Scientist: The target is an HMA domain-containing protein from Mycoplasmatota, and the binder is a nanobody. Residues are numbered sequentially along each chain shown.
Target sequence: MDMEKHMSIKGITCAGCLNRIDQGLKALGVFKFDYDFVNHDALIFYDDEDTSIDEIIKTINDMGYEANSI
Starting binder, our first baseline: QVQLVESGGGLVQPGGSLRLSCAASGSDLILRAAGWYRQAPGEQRESVASMSRRGTTYYADSVKGRFTISRDNAKNTVALQMNSLKPEDTAVYYCHARIRVRGRLGTYWGQGTQVTVSS

Folding the sequences together gives this model.
């Protein structure tokens, strides 16, 4: 099932950081990652047959950021 | 062992078209989400297009309307039709996919294929 999840991500300070996160999430099969620099939150679009919200959160946290579901 | 192999790259003039293809080789595999990244010299790798197994698509804003991703689940392939090519599209294009093999889900990358758009 296609999922759309809203989350906060702390620690993103530059476009390079976003690209690194985007690359990591695309490697999990996430097909869209929209980050809002004003509110420090994101919309993440994925198929729950391809990955899980827990795997996505772990991946972001393993990079040194702090992701929380909203 | 599973491999992703890209083909279809090359040199093309501005305004031209290319079709990239990516095939997953191996037995007893299910191709899940798949897509294309690209990397130009001195640039970071960026997502270009992706597609879920159900057919939901994503395109980078810079390629919308010009590129079309497609898949053939029977052949375990994913393709990228690139029309109206611009010099800015010059990059190495990489196929990636989530593939389930004997119940285990993993991420695979191809070796890349060069696309050069130049007069």
């Amino acid at each position: 099932m296609d999922m759309e999840k809203h989350m906060s991500i702390k620690g993103i300070t530059c476009a390079g950081c976003l690209n690194r996160i985007d690359q990591g999430l695309k490697a999990l099969g996430v097909f869209k990652f929209d980050y809002d620099f004003v509110n420090h939150d994101a919309l993440i679009f994925y198929d729950d047959e391809d990955t899980s919200i827990d795997e996505i959160i772990k991946t972001i946290n393993d990079m040194g950021y702090e992701a929380n579901s909203i | 062992q599973v491999q992703l192999v890209e083909s279809g790259g090359g040199l093309v003039q501005p305004g031209g078209s290319l079709r990239l293809s990516c095939a997953a080789s191996g037995s007893d595999l299910i191709l899940r989400a798949a897509g294309w990244y690209r990397q130009a010299p001195g640039e970071q790798r960026e997502s270009v297009a992706s597609m879920s197994r159900r057919g939901t698509t994503y395109y980078a804003d810079s390629v919308k309307g010009r590129f079309t991703i497609s898949r053939d689940n029977a052949k375990n392939t994913v393709a990228l039709q690139m029309n109206s090519l611009k010099p800015e599209d010059t990059a190495v294009y990489y196929c990636h996919a989530r593939i389930r093999v004997r119940g285990r889900l993993g991420t695979y990358w191809g070796q890349g294929t060069q696309v050069t758009v130049s007069s």
All structures and binding outcomes discussed here are computed, not measured. Round one makes four substitutions together: R32K and A33L in CDR1, R54K and T56R in CDR2. In the baseline, R32 packs against target E49 and forms a salt bridge with D50, A33 rests on G29 and D50, R54 pairs with D2, and T56 packs on F31. In what direction, if any, would this set move binding to the target?

Colleague: Upward, by a plain margin, the model predicts, so all four join the baseline. K32 now pairs with E49, K54 with D47, and R56 with D2 while still packing on F31. L33 lies near a stretch from K26 to D50, though only loosely. A likely reason is the added positive charge at 56, facing an acidic target residue, but the round can't separate the four.

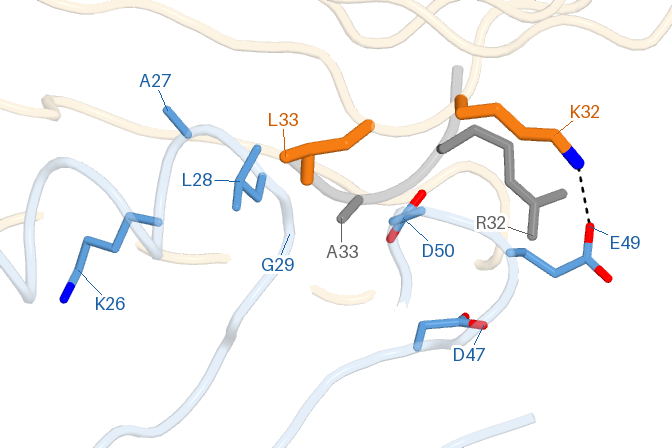
Close-up of R32K and A33L, with old side chains gray, new ones orange and target residues, including E49 and D50, blue. These views use one predicted model apiece and draw its polar contacts as dashes; the discussion ignores those that don't recur across predictions.

Scientist: Now T107D, a single substitution in CDR3. T107 has no steady target contact in this baseline. Could it weaken the interaction with the target?

Colleague: Yes, it is predicted to weaken it greatly, and the baseline stays. The model can't place the D107 variant reliably, so there are no new contacts to read. Probably a negative charge is unwelcome near a target surface that already carries D47, E49, D50 and E55.

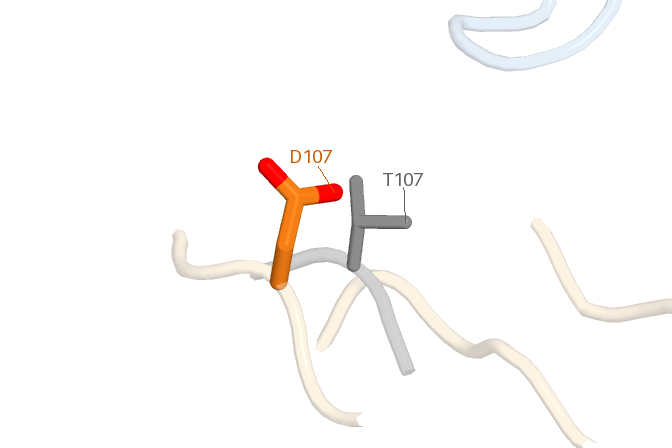
Close-up of T107D, with no target residue close enough to be drawn.

Scientist: The next round combines K32R, L33V, K54Y and R56N. In the baseline, K32 pairs with E49, L33 makes loose contacts, K54 pairs with D47, and R56 pairs with D2 and packs on F31. Is the combination expected to increase the affinity of the binder for the target?

Colleague: No; a large decrease is predicted, and the baseline is unchanged. No dependable pose emerges. Y54 and N56 each give up a positive charge that faced an acid, which may contribute, but no single substitution can be blamed.

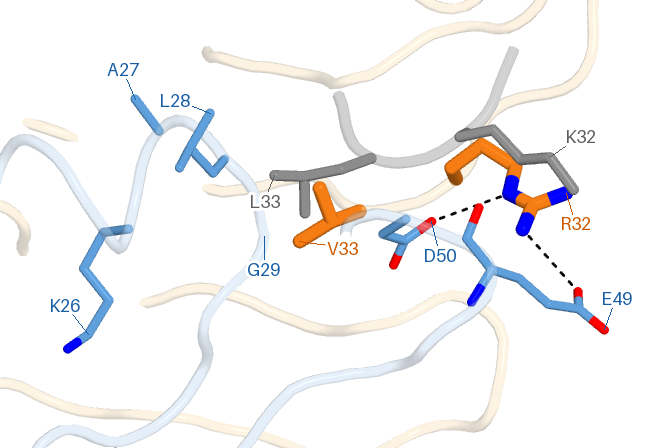
Close-up of K32R and L33V, with target residues including L28, E49 and D50.

Scientist: Next come I30S and A34V in CDR1 with L105Y in CDR3. I30 and A34 have no steady target contact; L105 packs on D50. Which way would binding move?

Colleague: Strongly upward, by prediction, and all three are carried forward. The binder settles into a shifted pose. Y105 packs on E49, L33 now packs on L28, and the S50 side chain hydrogen-bonds to the backbone of A27. In exchange, Y37 and S47 lose their contacts with A27 and Q23. Tyrosine's larger, partly polar ring may suit E49 better than leucine did, though the round doesn't isolate it.

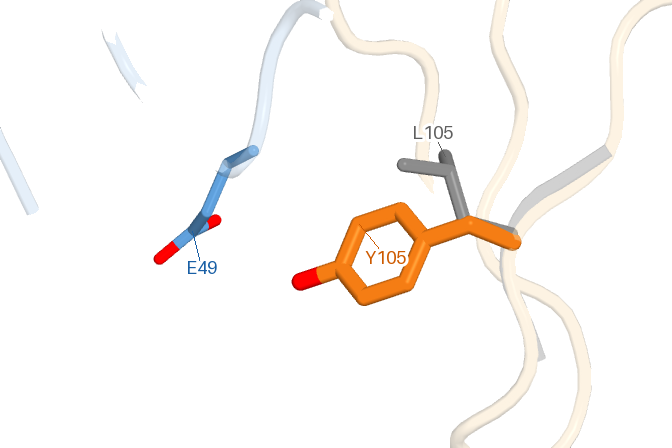
Close-up of L105Y, the old binder laid onto the new pose, with target residue E49.

Scientist: Take L33P alone. In the new baseline, L33 packs on L28 and D50, and its backbone hydrogen-bonds to D50. Could the substitution weaken the interaction?

Colleague: Yes, a severe loss is predicted, so L33 stays. The model finds no convincing placement for P33. Proline is rigid, smaller than leucine and less able to hydrogen-bond through its backbone, so both of L33's contributions are probably compromised.

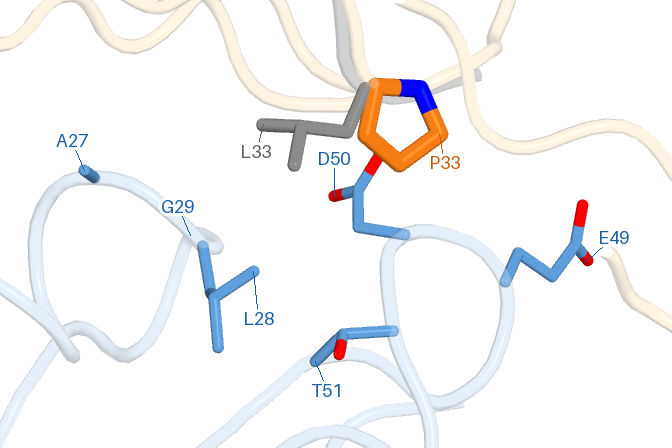
Close-up of L33P, the variant laid onto the earlier design's pose, with target residues including L28 and D50.

Scientist: What about K32R, L33V and K54D together? K32 packs on E49 and pairs with it, L33 has the contacts just described, and K54 sits loosely near D2 and D47. Is an increase in affinity expected?

Colleague: No; affinity is predicted to fall far below the baseline, which stands. Again the pose is unreliable. D54 puts a negative charge where the target has two acids, a plausible cause of repulsion, but the other two changes came along with it.

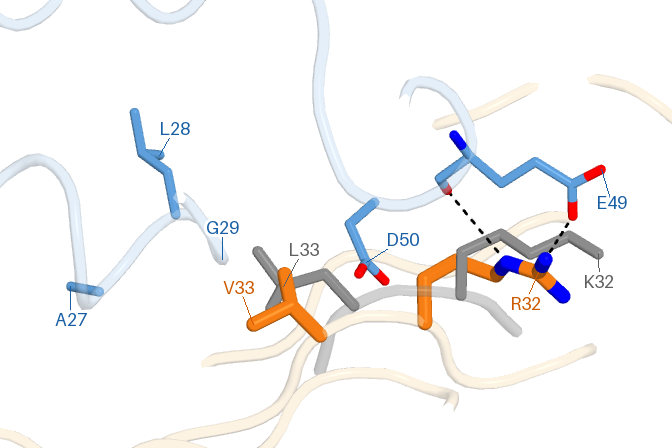
Close-up of L33V and K32R, with target residues including L28, E49 and D50.

Scientist: Then S52E, alone in CDR2. S52 makes only slight contact with D50. In what direction would it move binding?

Colleague: Downward, and far, according to the predictions; S52 is kept. E52 has no trustworthy pose. The likely problem is like charge: a glutamate placed beside target D50.

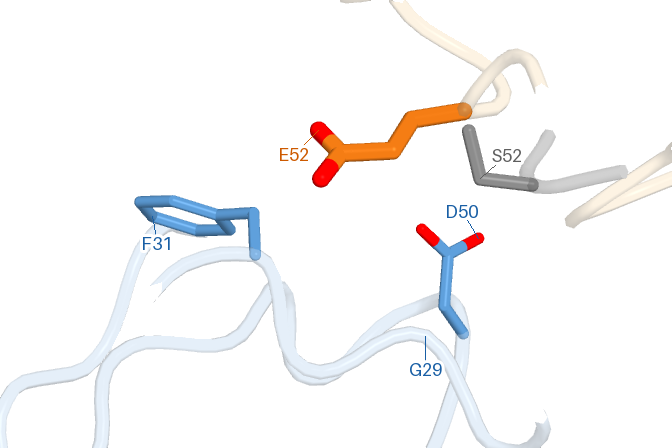
Close-up of S52E, with target residues G29, F31 and D50.

Scientist: Y105V is also a single substitution. Y105 packs on E49. Could valine there weaken binding?

Colleague: Yes, very markedly, in the model's estimate, and Y105 remains. V105 has no steady target contact, and the whole pose shifts: K32 loses E49, L33 loses its backbone bond to D50, and Y37 and S47 regain their contacts with A27 and Q23. Valine is small and has no ring, so it probably can't replace tyrosine's packing on E49.

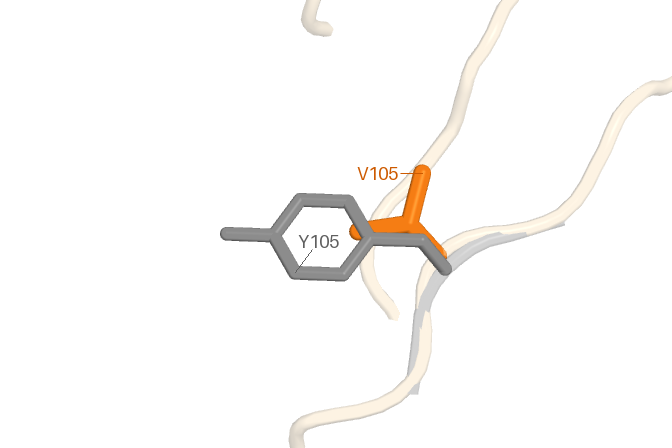
Close-up of Y105V, the old binder laid onto the new pose, with no target residue close enough to be drawn.

Scientist: This round has K32R, L33V, R53Y and Y105I. K32, L33 and Y105 have the contacts already covered. R53, in CDR2, pairs with D47 and E49, packs on E49 and D50, and makes a backbone hydrogen bond to D50. Is affinity expected to rise?

Colleague: No; a steep drop is predicted, with no change to the baseline. R32 still pairs with E49, and V33 keeps L28 and the backbone bond to D50. Y53 packs on E49 but has no charge to pair with the acids, and I105 only grazes D50. Losing R53's salt bridges and Y105's ring may both matter; the round can't apportion the effect.

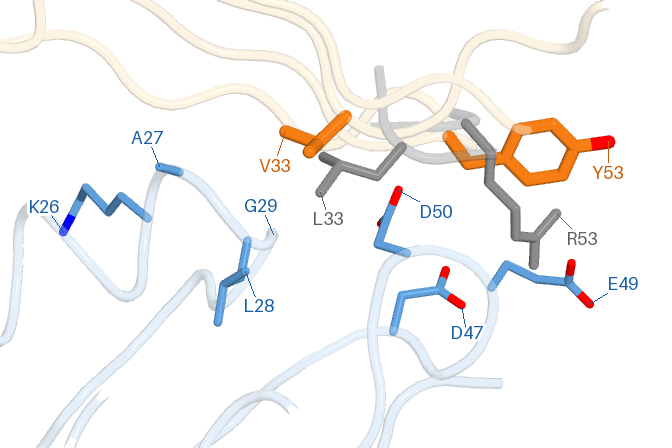
Close-up of L33V and R53Y, with target residues including D47, E49 and D50.

Scientist: Now S50G and Y58F in CDR2, with Y105I. S50 packs on A27 and hydrogen-bonds to its backbone. Y58 hydrogen-bonds to Q23 and packs on K26 and A27. Y105 packs on E49. Up, down or neither?

Colleague: Down, by a wide predicted margin, so none is adopted. The pose is no longer dependable. G50 and F58 both lack the hydroxyl groups of the residues they replace, which may cost hydrogen bonds at A27 and Q23, but I105 is mixed in too.

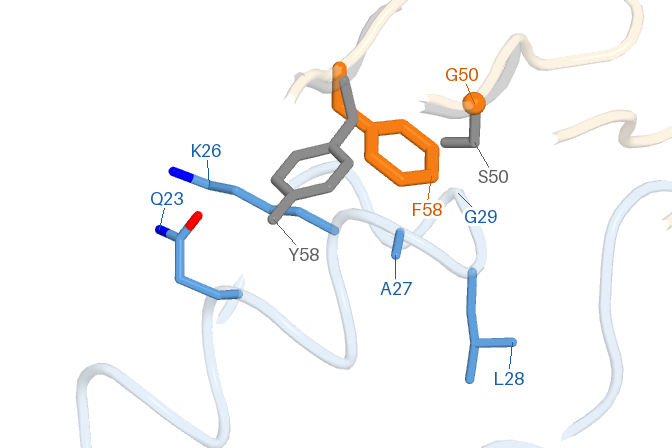
Close-up of Y58F and S50G, the variant laid onto the earlier design's pose, with target residues including Q23, K26 and A27.

Scientist: D28G changes one CDR1 residue that has no steady target contact. Could it weaken the interaction?

Colleague: Unlikely; it is predicted to strengthen it, plainly though not dramatically. G28 enters the baseline. It touches nothing on the target either, so contacts don't explain the gain. Removing a negative charge from a binder that faces an acidic surface is one possible reason.

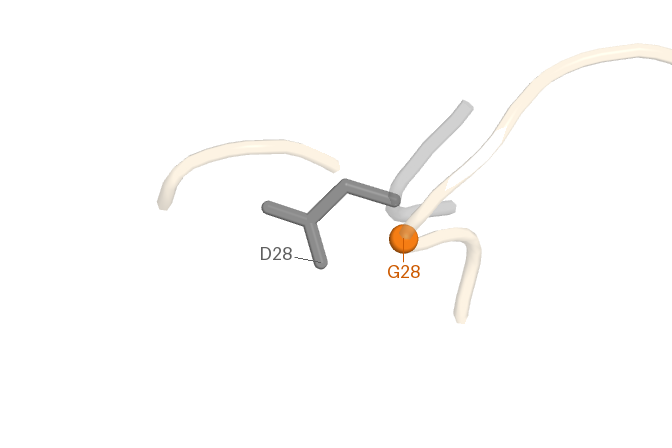
Close-up of D28G, with no target residue close enough to be drawn.

Scientist: On that baseline, consider K32R, L33P and V34A. K32 packs on and pairs with E49, L33 packs on L28 and D50 with its backbone bond to D50, and V34 has no steady contact. Is an increase expected?

Colleague: No; a large decrease is predicted, and the baseline holds. R32 pairs with D47, E49 and D50, yet that doesn't rescue the design. P33 reaches G29 and D50 but loses L28 and the backbone bond, and the pose shifts so that S50 leaves A27. This agrees with the poor forecast for L33P alone, though the other changes could contribute.

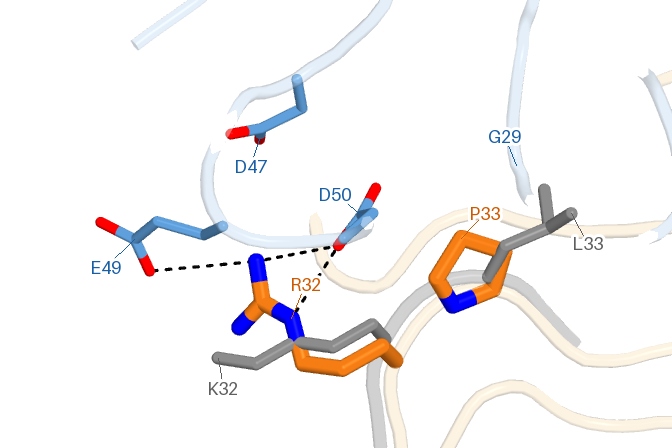
Close-up of L33P and K32R, the old binder laid onto the new pose, with target residues D47, E49, D50 and G29.

Scientist: K32E isolates position 32, where lysine pairs with E49. Which direction?

Colleague: Sharply downward, the model predicts, so K32 stays. E32 still packs on E49, but now two negative charges sit close together. Repulsion in place of a salt bridge is the natural inference.

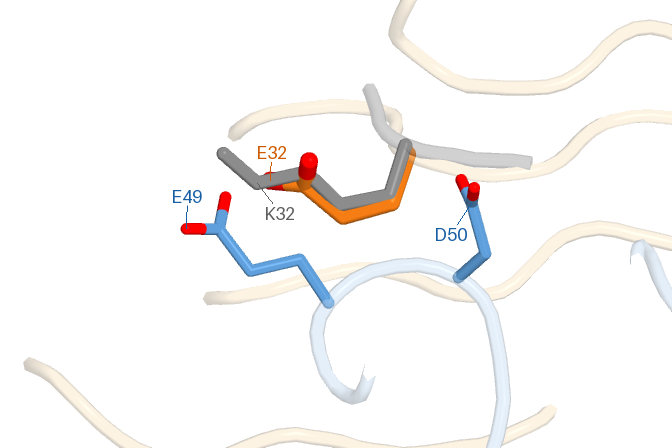
Close-up of K32E, with target residues E49 and D50.

Scientist: Next, S50R and S52T in CDR2 with Y105F and T107V in CDR3. S50 contacts A27 as before, and S52 barely meets D50. In this baseline, Y105 packs on E49 and hydrogen-bonds to it, while T107 hydrogen-bonds to E55. Could the set weaken binding?

Colleague: Yes, heavily, by prediction; all four are left out. R50 keeps both contacts with A27, and T52 packs on G29 and D50. F105 still packs on E49 but loses the hydrogen bond, and V107 hardly meets E55. Losing two polar contacts with acids may explain part of the drop, but the substitutions aren't separated.

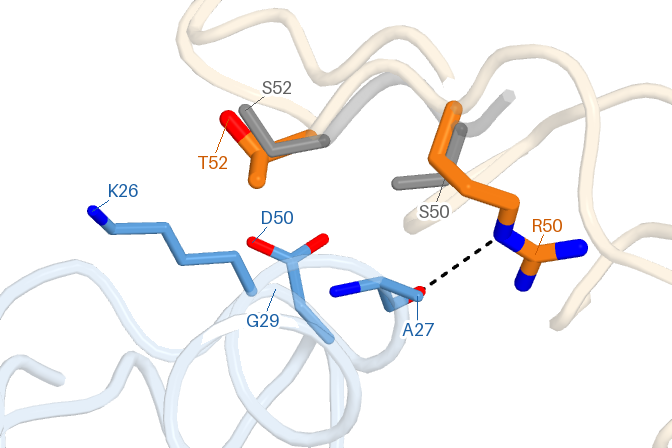
Close-up of S50R and S52T, with target residues including A27, G29 and D50.

Scientist: How about K32R, S50N and S52I? K32 pairs with E49, S50 bonds and packs at A27, and S52 lies near D50. Is affinity expected to increase?

Colleague: No; it is predicted to fall a long way, leaving the baseline as it was. With no reliable pose, the contacts can't say which of the three is responsible.

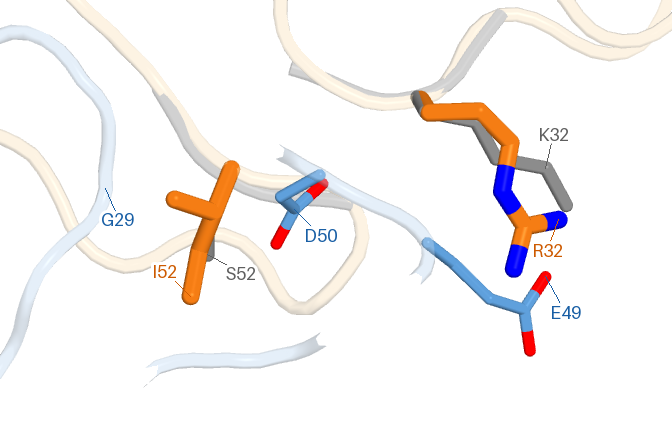
Close-up of K32R and S52I, the variant laid onto the earlier design's pose, with target residues G29, E49 and D50.

Scientist: And Y58I alone? Y58 packs on Q23, K26 and A27. Where would binding go?

Colleague: Far down, in the predictions, and Y58 is retained. I58 yields no trustworthy pose. Isoleucine is smaller and has neither ring nor hydroxyl, so it probably covers that patch poorly.

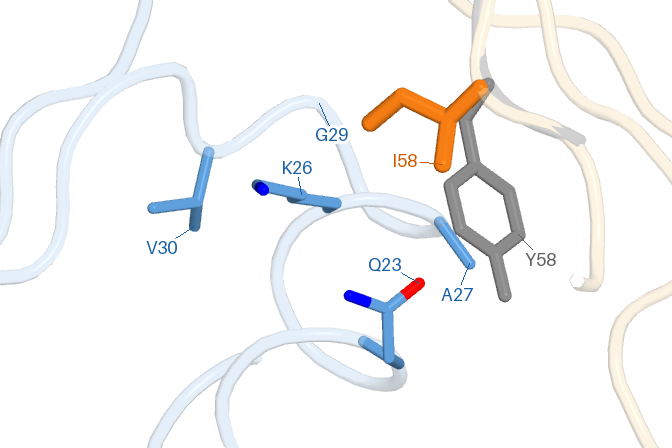
Close-up of Y58I, the variant laid onto the earlier design's pose, with target residues including Q23, K26 and A27.

Scientist: Which design is best overall?

Colleague: The baseline that took in D28G, predicted to bind far better than the start. It carries D28G, I30S, R32K, A33L, A34V, R54K, T56R and L105Y.
Final binder: QVQLVESGGGLVQPGGSLRLSCAASGSGLSLKLVGWYRQAPGEQRESVASMSRKGRTYYADSVKGRFTISRDNAKNTVALQMNSLKPEDTAVYYCHARIRVRGRYGTYWGQGTQVTVSS

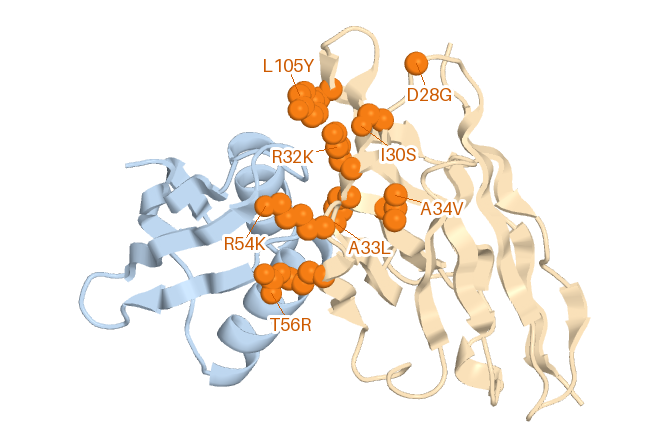
The whole final complex, target pale blue and binder pale orange, with side chains that differ from the start as orange spheres.

Scientist: So what does this target want from a binder?

Colleague: The predictions favor positive charge facing the target's acids. K32 pairs with E49, R53 with D47 and E49, and R98 with E55. Glutamate at 32 is the clearest thing to avoid; arginine there appears in the starting design and in losing combinations, so it was never judged alone.

They also favor leucine at 33, packing on L28 and D50. Proline fares badly alone, while valine was tried only in combinations. Tyrosine suits 58, over Q23, K26 and A27, and 105, against E49. Isoleucine at 58 and valine at 105 each fail alone in the model; phenylalanine at either is less certain, having been tested only alongside other changes.

Small, polar side chains suit the rest: serine at 50, beside A27, serine at 52, near D50, and threonine at 107, near E55. Acids at 52 and 107 are predicted to hurt on their own. The alternatives at 50 all came in mixed rounds, so serine's advantage there is only suggested. Finally, G28 is favored over aspartate without touching the target, a reminder that contacts don't account for everything.